Our target is a response regulator from Klebsiella pneumoniae, possibly just one domain of it: MNSSNHNMSAVIIDDHPFARLALKTVLENQNIVVTGEAADDFHAIQLVDRLQPDIVIVDVMQIGSSGIDVVTKLRQNHYAGSIVMVSGKNQIFYRKCSVDAGANAFISKKESMDNFVAAI

Our starting binder is an antibody Fv: VH: QVQLQQSGPRLVRPSQTLSLTCAISGDSIKTFFNQWNWIRQSPSRGLEWLGYTAYILRWHNDYAVSVKSRITVNPDTSRNQFTLQLNSVTPEDTALYYCARSDFYVNFEYWGQGTLVTVSS VL: QSALTQPASVSGSPGQSITISCTGTSSDGVRISSVSWYQQHPDKAPKVLLYYVDDRPSGVSSRFSGSKSGNTASLTISGLQAEDQADYHCSSYTRSIDAVFGGGTKLTVL

In silico complex, binder last:
Amino acid sequence: MNSSNHNMSAVIIDDHPFARLALKTVLENQNIVVTGEAADDFHAIQLVDRLQPDIVIVDVMQIGSSGIDVVTKLRQNHYAGSIVMVSGKNQIFYRKCSVDAGANAFISKKESMDNFVAAI
Amino acid sequence: QVQLQQSGPRLVRPSQTLSLTCAISGDSIKTFFNQWNWIRQSPSRGLEWLGYTAYILRWHNDYAVSVKSRITVNPDTSRNQFTLQLNSVTPEDTALYYCARSDFYVNFEYWGQGTLVTVSS
Amino acid sequence: QSALTQPASVSGSPGQSITISCTGTSSDGVRISSVSWYQQHPDKAPKVLLYYVDDRPSGVSSRFSGSKSGNTASLTISGLQAEDQADYHCSSYTRSIDAVFGGGTKLTVL
């Protein structure tokens, strides 16, 4: 339970049903309200613009090579919230590219639950 | 090196429950993002995903529609293993059964050795 | 029916290249960009060859490569060898189904 009177909101961008379930479960356990989910980059950009969440979770590989492009487009559209990238592979390369594009954090899906929670 | 070792009876009578066990070594059944799956194979249907159990802060399960009314996949944390129970079996359930870990989307990296289960009177 | 369609069999001669297709139906939204491929020799469990269409795990020969075009993923085996004779399966998921498999392809090396 955070100390504010307002629960943070999040949008999850990942095309795999188990991945969205797992991320949603973790976020809700931290009292973060998942207000939307998207499985592709076109719908993702529109969803974030409409909902203006505090946090966006973006899977690099599940939107293909366009996950980093989603980050770039969100920042070009003046999204000011936190963008957390998640990845299942090639962590070091994708971390650098993600941060350069404007992400605030990068987390491997294979990291411990504690590390994932600390990043959000 | 992750290894999956299967055990269970190879002959089951119609209307009874098919039960198989998959013991895990080299990994924990509670590892974040891992799915612990059952998959079966027959000449007529090929490979068929049946369902999984997975630990994300609590246990989650999902099952294929074709067996959803009859299947349960149960974790056993203390023994680091998981089981398949398939109720009310018929000869159509005769198949080679595999357990498998997926640690990415639909990426079954580790498989058990397989157990041929015959459903017959 | 199956959300992924494979040819029942393919054949080739040693040294040739062959391609096995895996085509999704439009009705279920199968994620072709996330197709995995498995090799299965007789009486053996499947072994992963590729995931995410073209990513090859460590220890898998570079003779195995993958591609996609439209609603079809393809496995290509170059420099065909006798030990490549096996069954080959593709797999992916939909928005609501965690795993689906193609019907499998038997490769015969002539």

The site spans the target's helical stretch from Pro17 to Gln30, nearby Met113, and charged residues including Asp15, Asp59, Lys89, Lys109 and Lys110. Target residues carry no prefix, while H: and L: mark the antibody's heavy and light chains, each numbered sequentially. Every structure and outcome here comes from computational prediction, and none from measurement. We compare each trial with the working design, meaning the best so far.

We begin in CDR-H3. Here's the takeaway for H:Val106 to Leu: predicted binding deteriorates sharply. Valine only grazes His16, yet with leucine the antibody can't be placed reliably on the target. There may be no room for a longer side chain, so we keep valine.

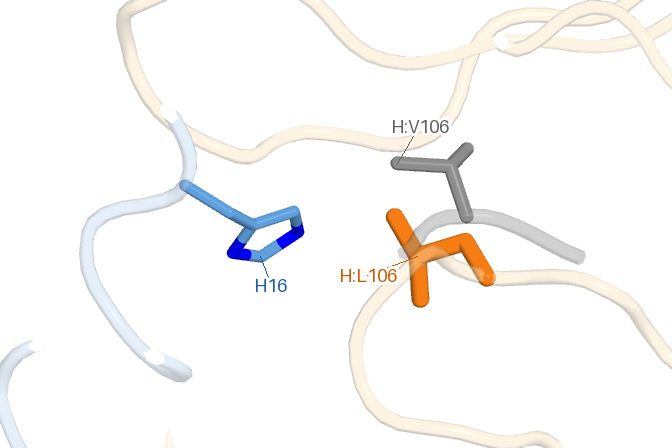
Here is H:Val106 to Leu beside His16, with the old side chain gray, the new one orange and the target's residues blue. These views use one predicted model apiece and draw its polar contacts as dashes; the text goes by what most predictions agree on, which may be fewer bonds.

Changing H:Phe33 to Asn, in CDR-H1, is expected to leave us with about as good a binder. The ring rests against Ala22 and Lys109, whereas asparagine hydrogen-bonds to the Lys109 backbone. That looks like an even trade, and phenylalanine stays.

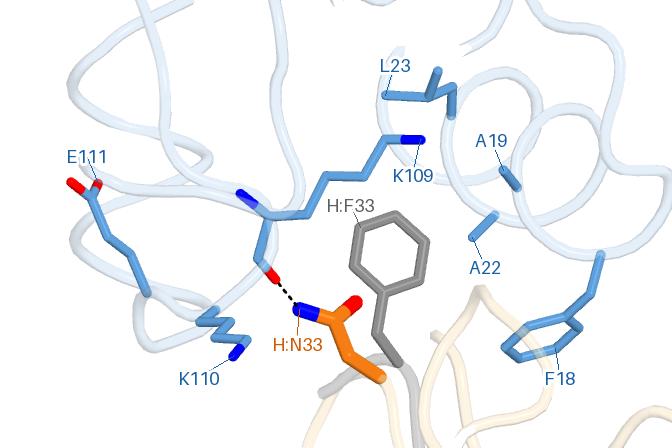
This is H:Phe33 to Asn, with surrounding residues including Ala22 and Lys109.

With the mutation of H:Phe104 to Thr in place, the modelled binder appears to match the working design. This CDR-H3 phenylalanine has no consistent contact with the target. Threonine touches Phe18 and Ala19 and makes a backbone hydrogen bond to His16, while neighbouring H:Tyr105 shifts its packing from His16 to Gly88. The rearrangement brings no net benefit, so we leave it behind.

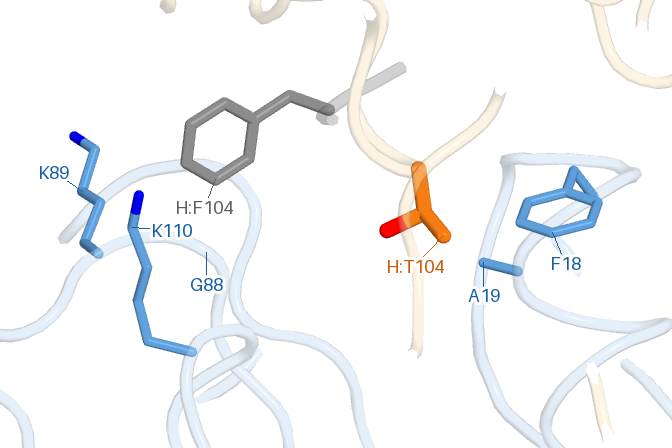
We see H:Phe104 to Thr with Phe18, Ala19, Gly88, Lys89 and Lys110.

H:Gln35 to Glu yields a binder predicted to grip far less firmly. The CDR-H1 glutamine lies against Phe18, and glutamate gives no trustworthy complex. Since their shapes are so similar, the likely problem is burying a charge beside a hydrophobic ring. We keep glutamine.

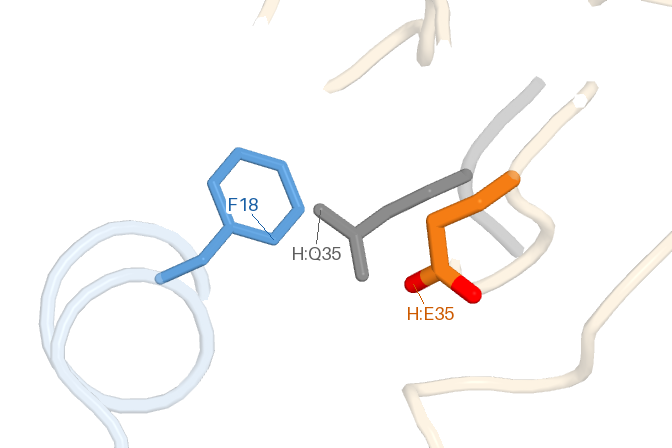
H:Gln35 to Glu appears beside Phe18.

Now the light-chain framework. The takeaway for L:Tyr51 to Arg is that computed binding deteriorates. Tyrosine makes no lasting contact, but arginine brings a positive charge close to Lys110, which probably repels it. Elsewhere, the Lys89 salt bridge passes from L:Asp55 to L:Asp54, L:Arg95 loses its backbone hydrogen bond to Arg20, and H:Tyr105 gains packing against Asp14 and Asp59. We drop the mutation.

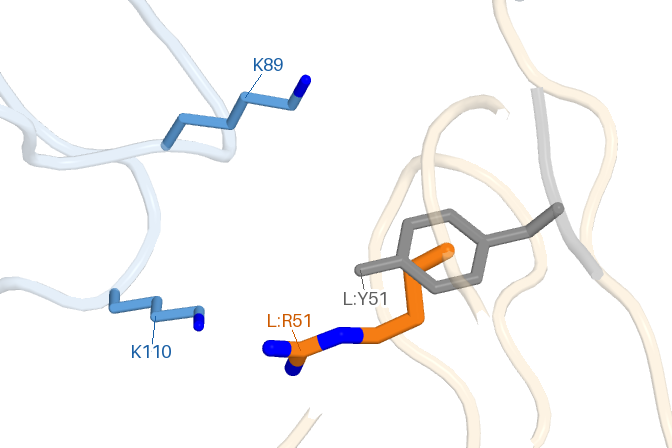
Here is L:Tyr51 to Arg with Lys89 and Lys110.

Switching H:Tyr52 to Arg, in CDR-H2, is predicted to leave a much weaker binder. Tyrosine leans on Phe18, and with arginine no dependable binding arrangement emerges. A flexible, charged chain seems a poor substitute for ring-against-ring packing, so tyrosine remains.

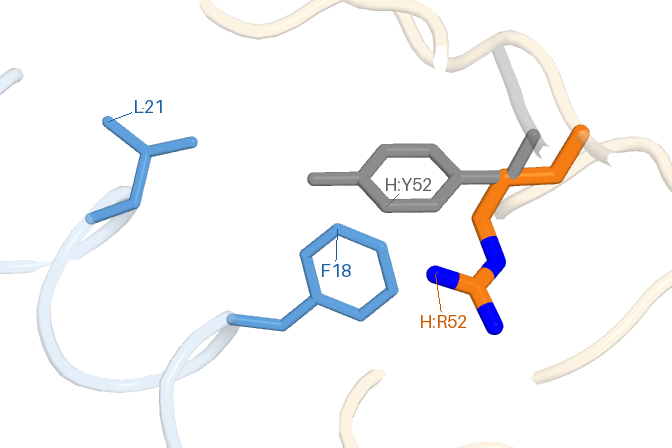
This view shows H:Tyr52 to Arg with Phe18 and Leu21.

Once we change H:Phe104 to Trp, the modelled binder appears to outbind the working design. Where phenylalanine finds no steady partner, the larger indole reaches Phe18, Ala19, Ala22, Leu23 and Lys109, and the residue hydrogen-bonds to the Lys109 backbone. Meanwhile, H:Phe33 releases Lys109, H:Tyr105 trades His16 for Gly88, and L:Asp54 gains a salt bridge to Lys89. Remember that threonine also touches Phe18 and Ala19, to no advantage, so tryptophan's longer reach plausibly makes the difference. We carry it forward.

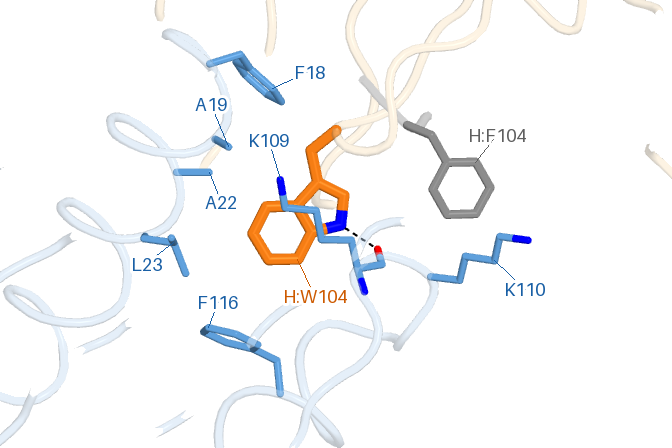
H:Phe104 to Trp is shown with the old binder laid onto the new pose, among residues including Ala19, Leu23, Lys109 and Phe116.

H:Ala54 to Val gives a binder expected to hold the target much less firmly. This CDR-H2 alanine sits against Phe18, and valine leaves the antibody without a convincing placement. Presumably a methyl group fits where a branched side chain cannot. Alanine stays.

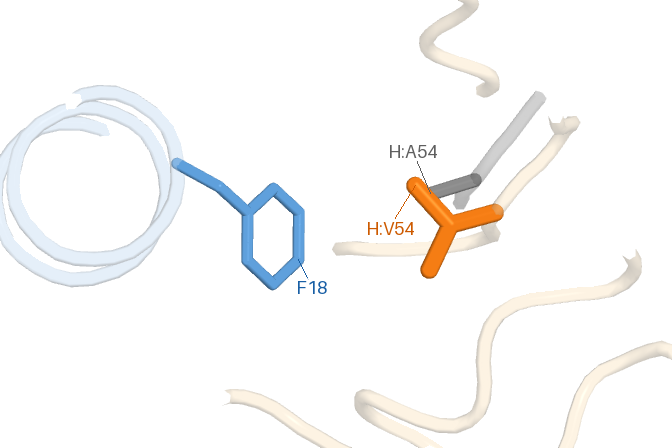
We see H:Ala54 to Val next to Phe18.

Here's the takeaway for L:Arg95 to Pro, in CDR-L3: predicted binding improves. Both residues contact Ala39 and make a backbone hydrogen bond to Arg20, so the local contacts don't explain it. Proline may stiffen the loop or remove an unhelpful charge near Arg20, and farther off, L:Tyr52 gains a backbone hydrogen bond to Lys89. Proline joins the working design.

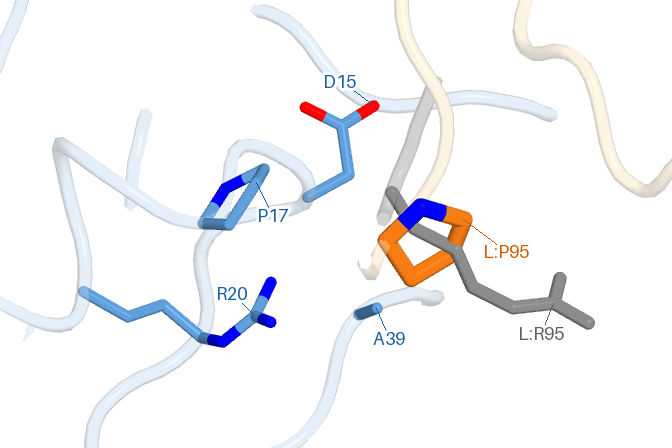
This is L:Arg95 to Pro with Asp15, Pro17, Arg20 and Ala39.

Changing H:Leu57 to Tyr is expected to leave us with a stronger binder. From CDR-H2, leucine meets Thr25, Asn29 and Met113. Tyrosine keeps those partners, adds Val26 and hydrogen-bonds to Asn29. A ring with a polar tip seems to suit this partly polar surface, even though H:Tyr105 lets go of Gly88 and L:Arg31 of Ile63. We adopt it.

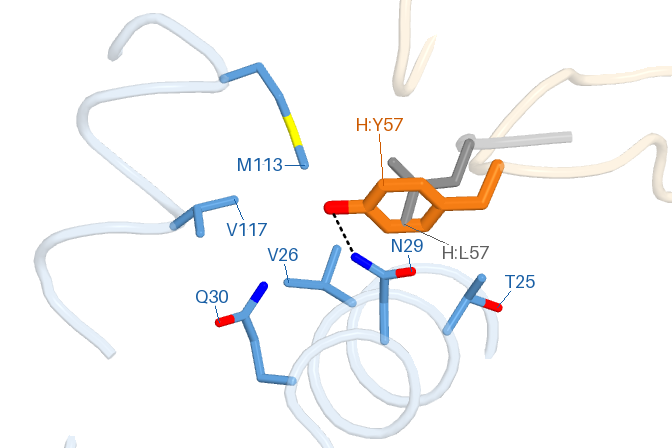
H:Leu57 to Tyr appears among residues including Thr25, Val26, Asn29 and Met113.

With H:Asn34 to Tyr in place, the binder appears, in the prediction, to match the working design. Either residue at this CDR-H1 position only brushes Phe18, so the added ring apparently finds little to hold. L:Asp98 also loses its packing against His16. We keep asparagine.

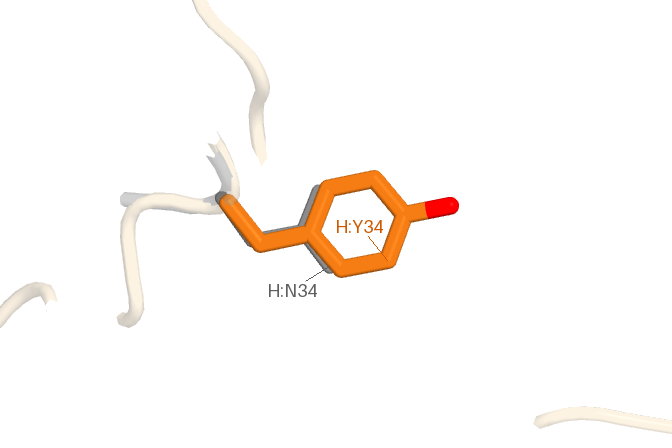
Here is H:Asn34 to Tyr, with no target residue close enough to draw.

H:Tyr52 to Glu yields a binder computed to grip less firmly than the working design. Glutamate still touches Phe18, as tyrosine does, but offers a charge in place of a broad ring. Together with the arginine result, this suggests that neither charge replaces aromatic packing here. Tyrosine stays.

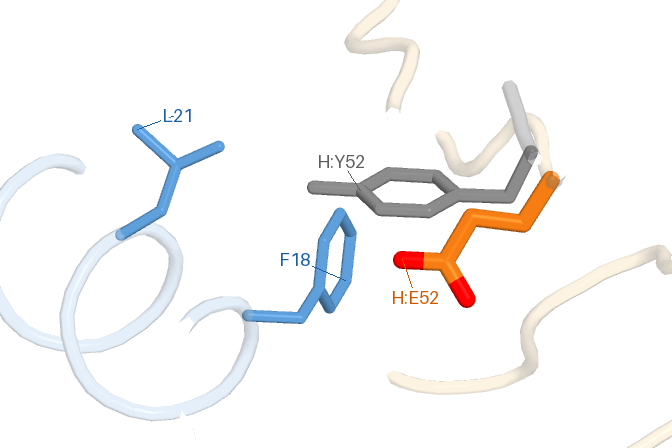
We see H:Tyr52 to Glu with Phe18 and Leu21.

For H:His60 to Tyr, the takeaway is that predicted binding holds steady. Both rings reach from CDR-H2 to Leu21 and Thr25, and tyrosine adds a hydrogen bond to Thr25. Perhaps that bond merely replaces one with water. We retain histidine.

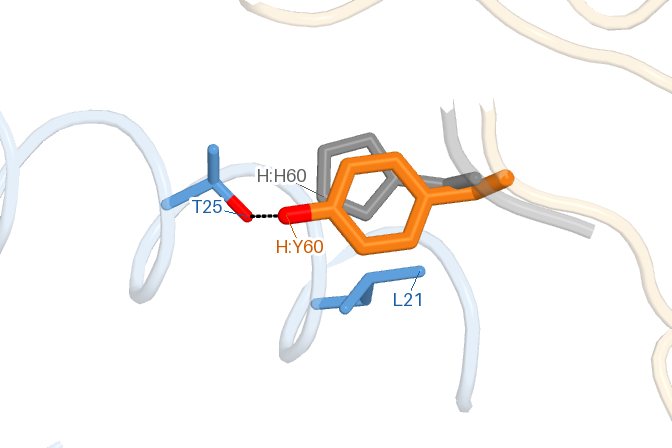
This view shows H:His60 to Tyr with Leu21 and Thr25.

Switching L:Ile97 to Tyr is predicted to leave a weaker binder. Both side chains only skim Pro17 from CDR-L3, but L:Arg31 loses its hydrogen bond to the Ala39 backbone. The cost may therefore be indirect, with the bulkier ring disturbing a neighbouring loop. Isoleucine remains.

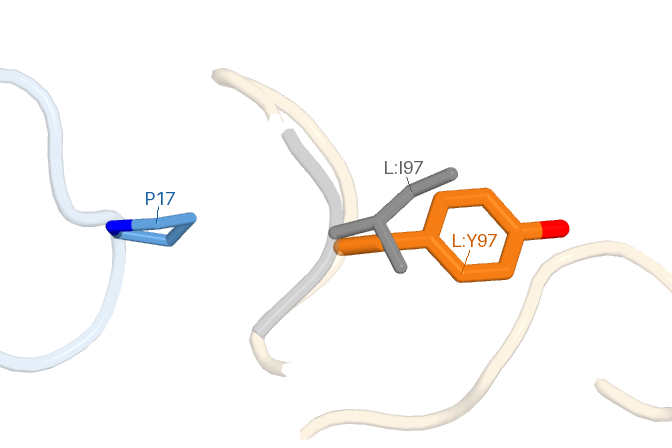
L:Ile97 to Tyr appears beside Pro17.

The best design in this series combines H:Phe104 to Trp, L:Arg95 to Pro and H:Leu57 to Tyr, and its predicted binding is far better than the starting design's. Here is its sequence: VH: QVQLQQSGPRLVRPSQTLSLTCAISGDSIKTFFNQWNWIRQSPSRGLEWLGYTAYIYRWHNDYAVSVKSRITVNPDTSRNQFTLQLNSVTPEDTALYYCARSDWYVNFEYWGQGTLVTVSS VL: QSALTQPASVSGSPGQSITISCTGTSSDGVRISSVSWYQQHPDKAPKVLLYYVDDRPSGVSSRFSGSKSGNTASLTISGLQAEDQADYHCSSYTPSIDAVFGGGTKLTVL

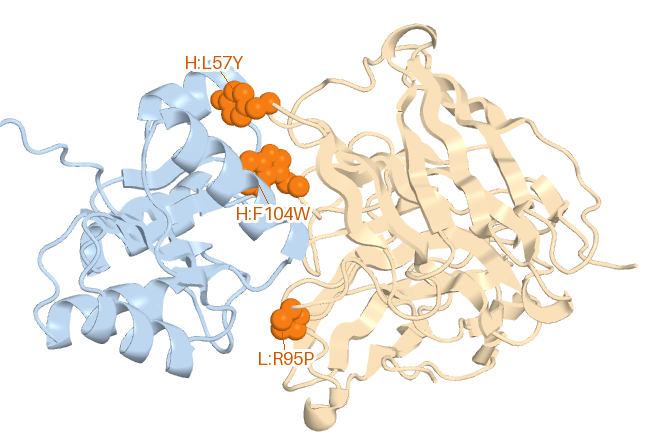
The whole final complex shows the target in pale blue, the binder in pale orange and the side chains that differ from the start as orange spheres.

So what does this target want? Along its helical face, the predictions favor large aromatics that reach the surface: H:Trp104 against Ala19, Ala22, Leu23, Lys109 and Phe116, and H:Tyr57 against Thr25, Val26, Asn29 and Met113. H:Phe32, H:Phe33, H:Ile56 and H:His60 extend that packing. Around Phe18, they favor neutral H:Gln35, aromatic H:Tyr52 and small H:Ala54, and near Arg20 and Ala39, L:Pro95.

The charged part of the site takes complementary partners in the model. H:Tyr105 hydrogen-bonds to Asp59 and Lys109, L:Arg31 and L:Tyr93 engage Asp15, and L:Asp54 and L:Asp55 pair with Lys89.

The predictions discourage charges against Phe18, a positive charge near Lys110, and extra bulk at H:Ala54, H:Val106 or L:Ile97. They reward side chains matched to the local space and chemistry, and an added hydrogen bond alone need not bring any gain.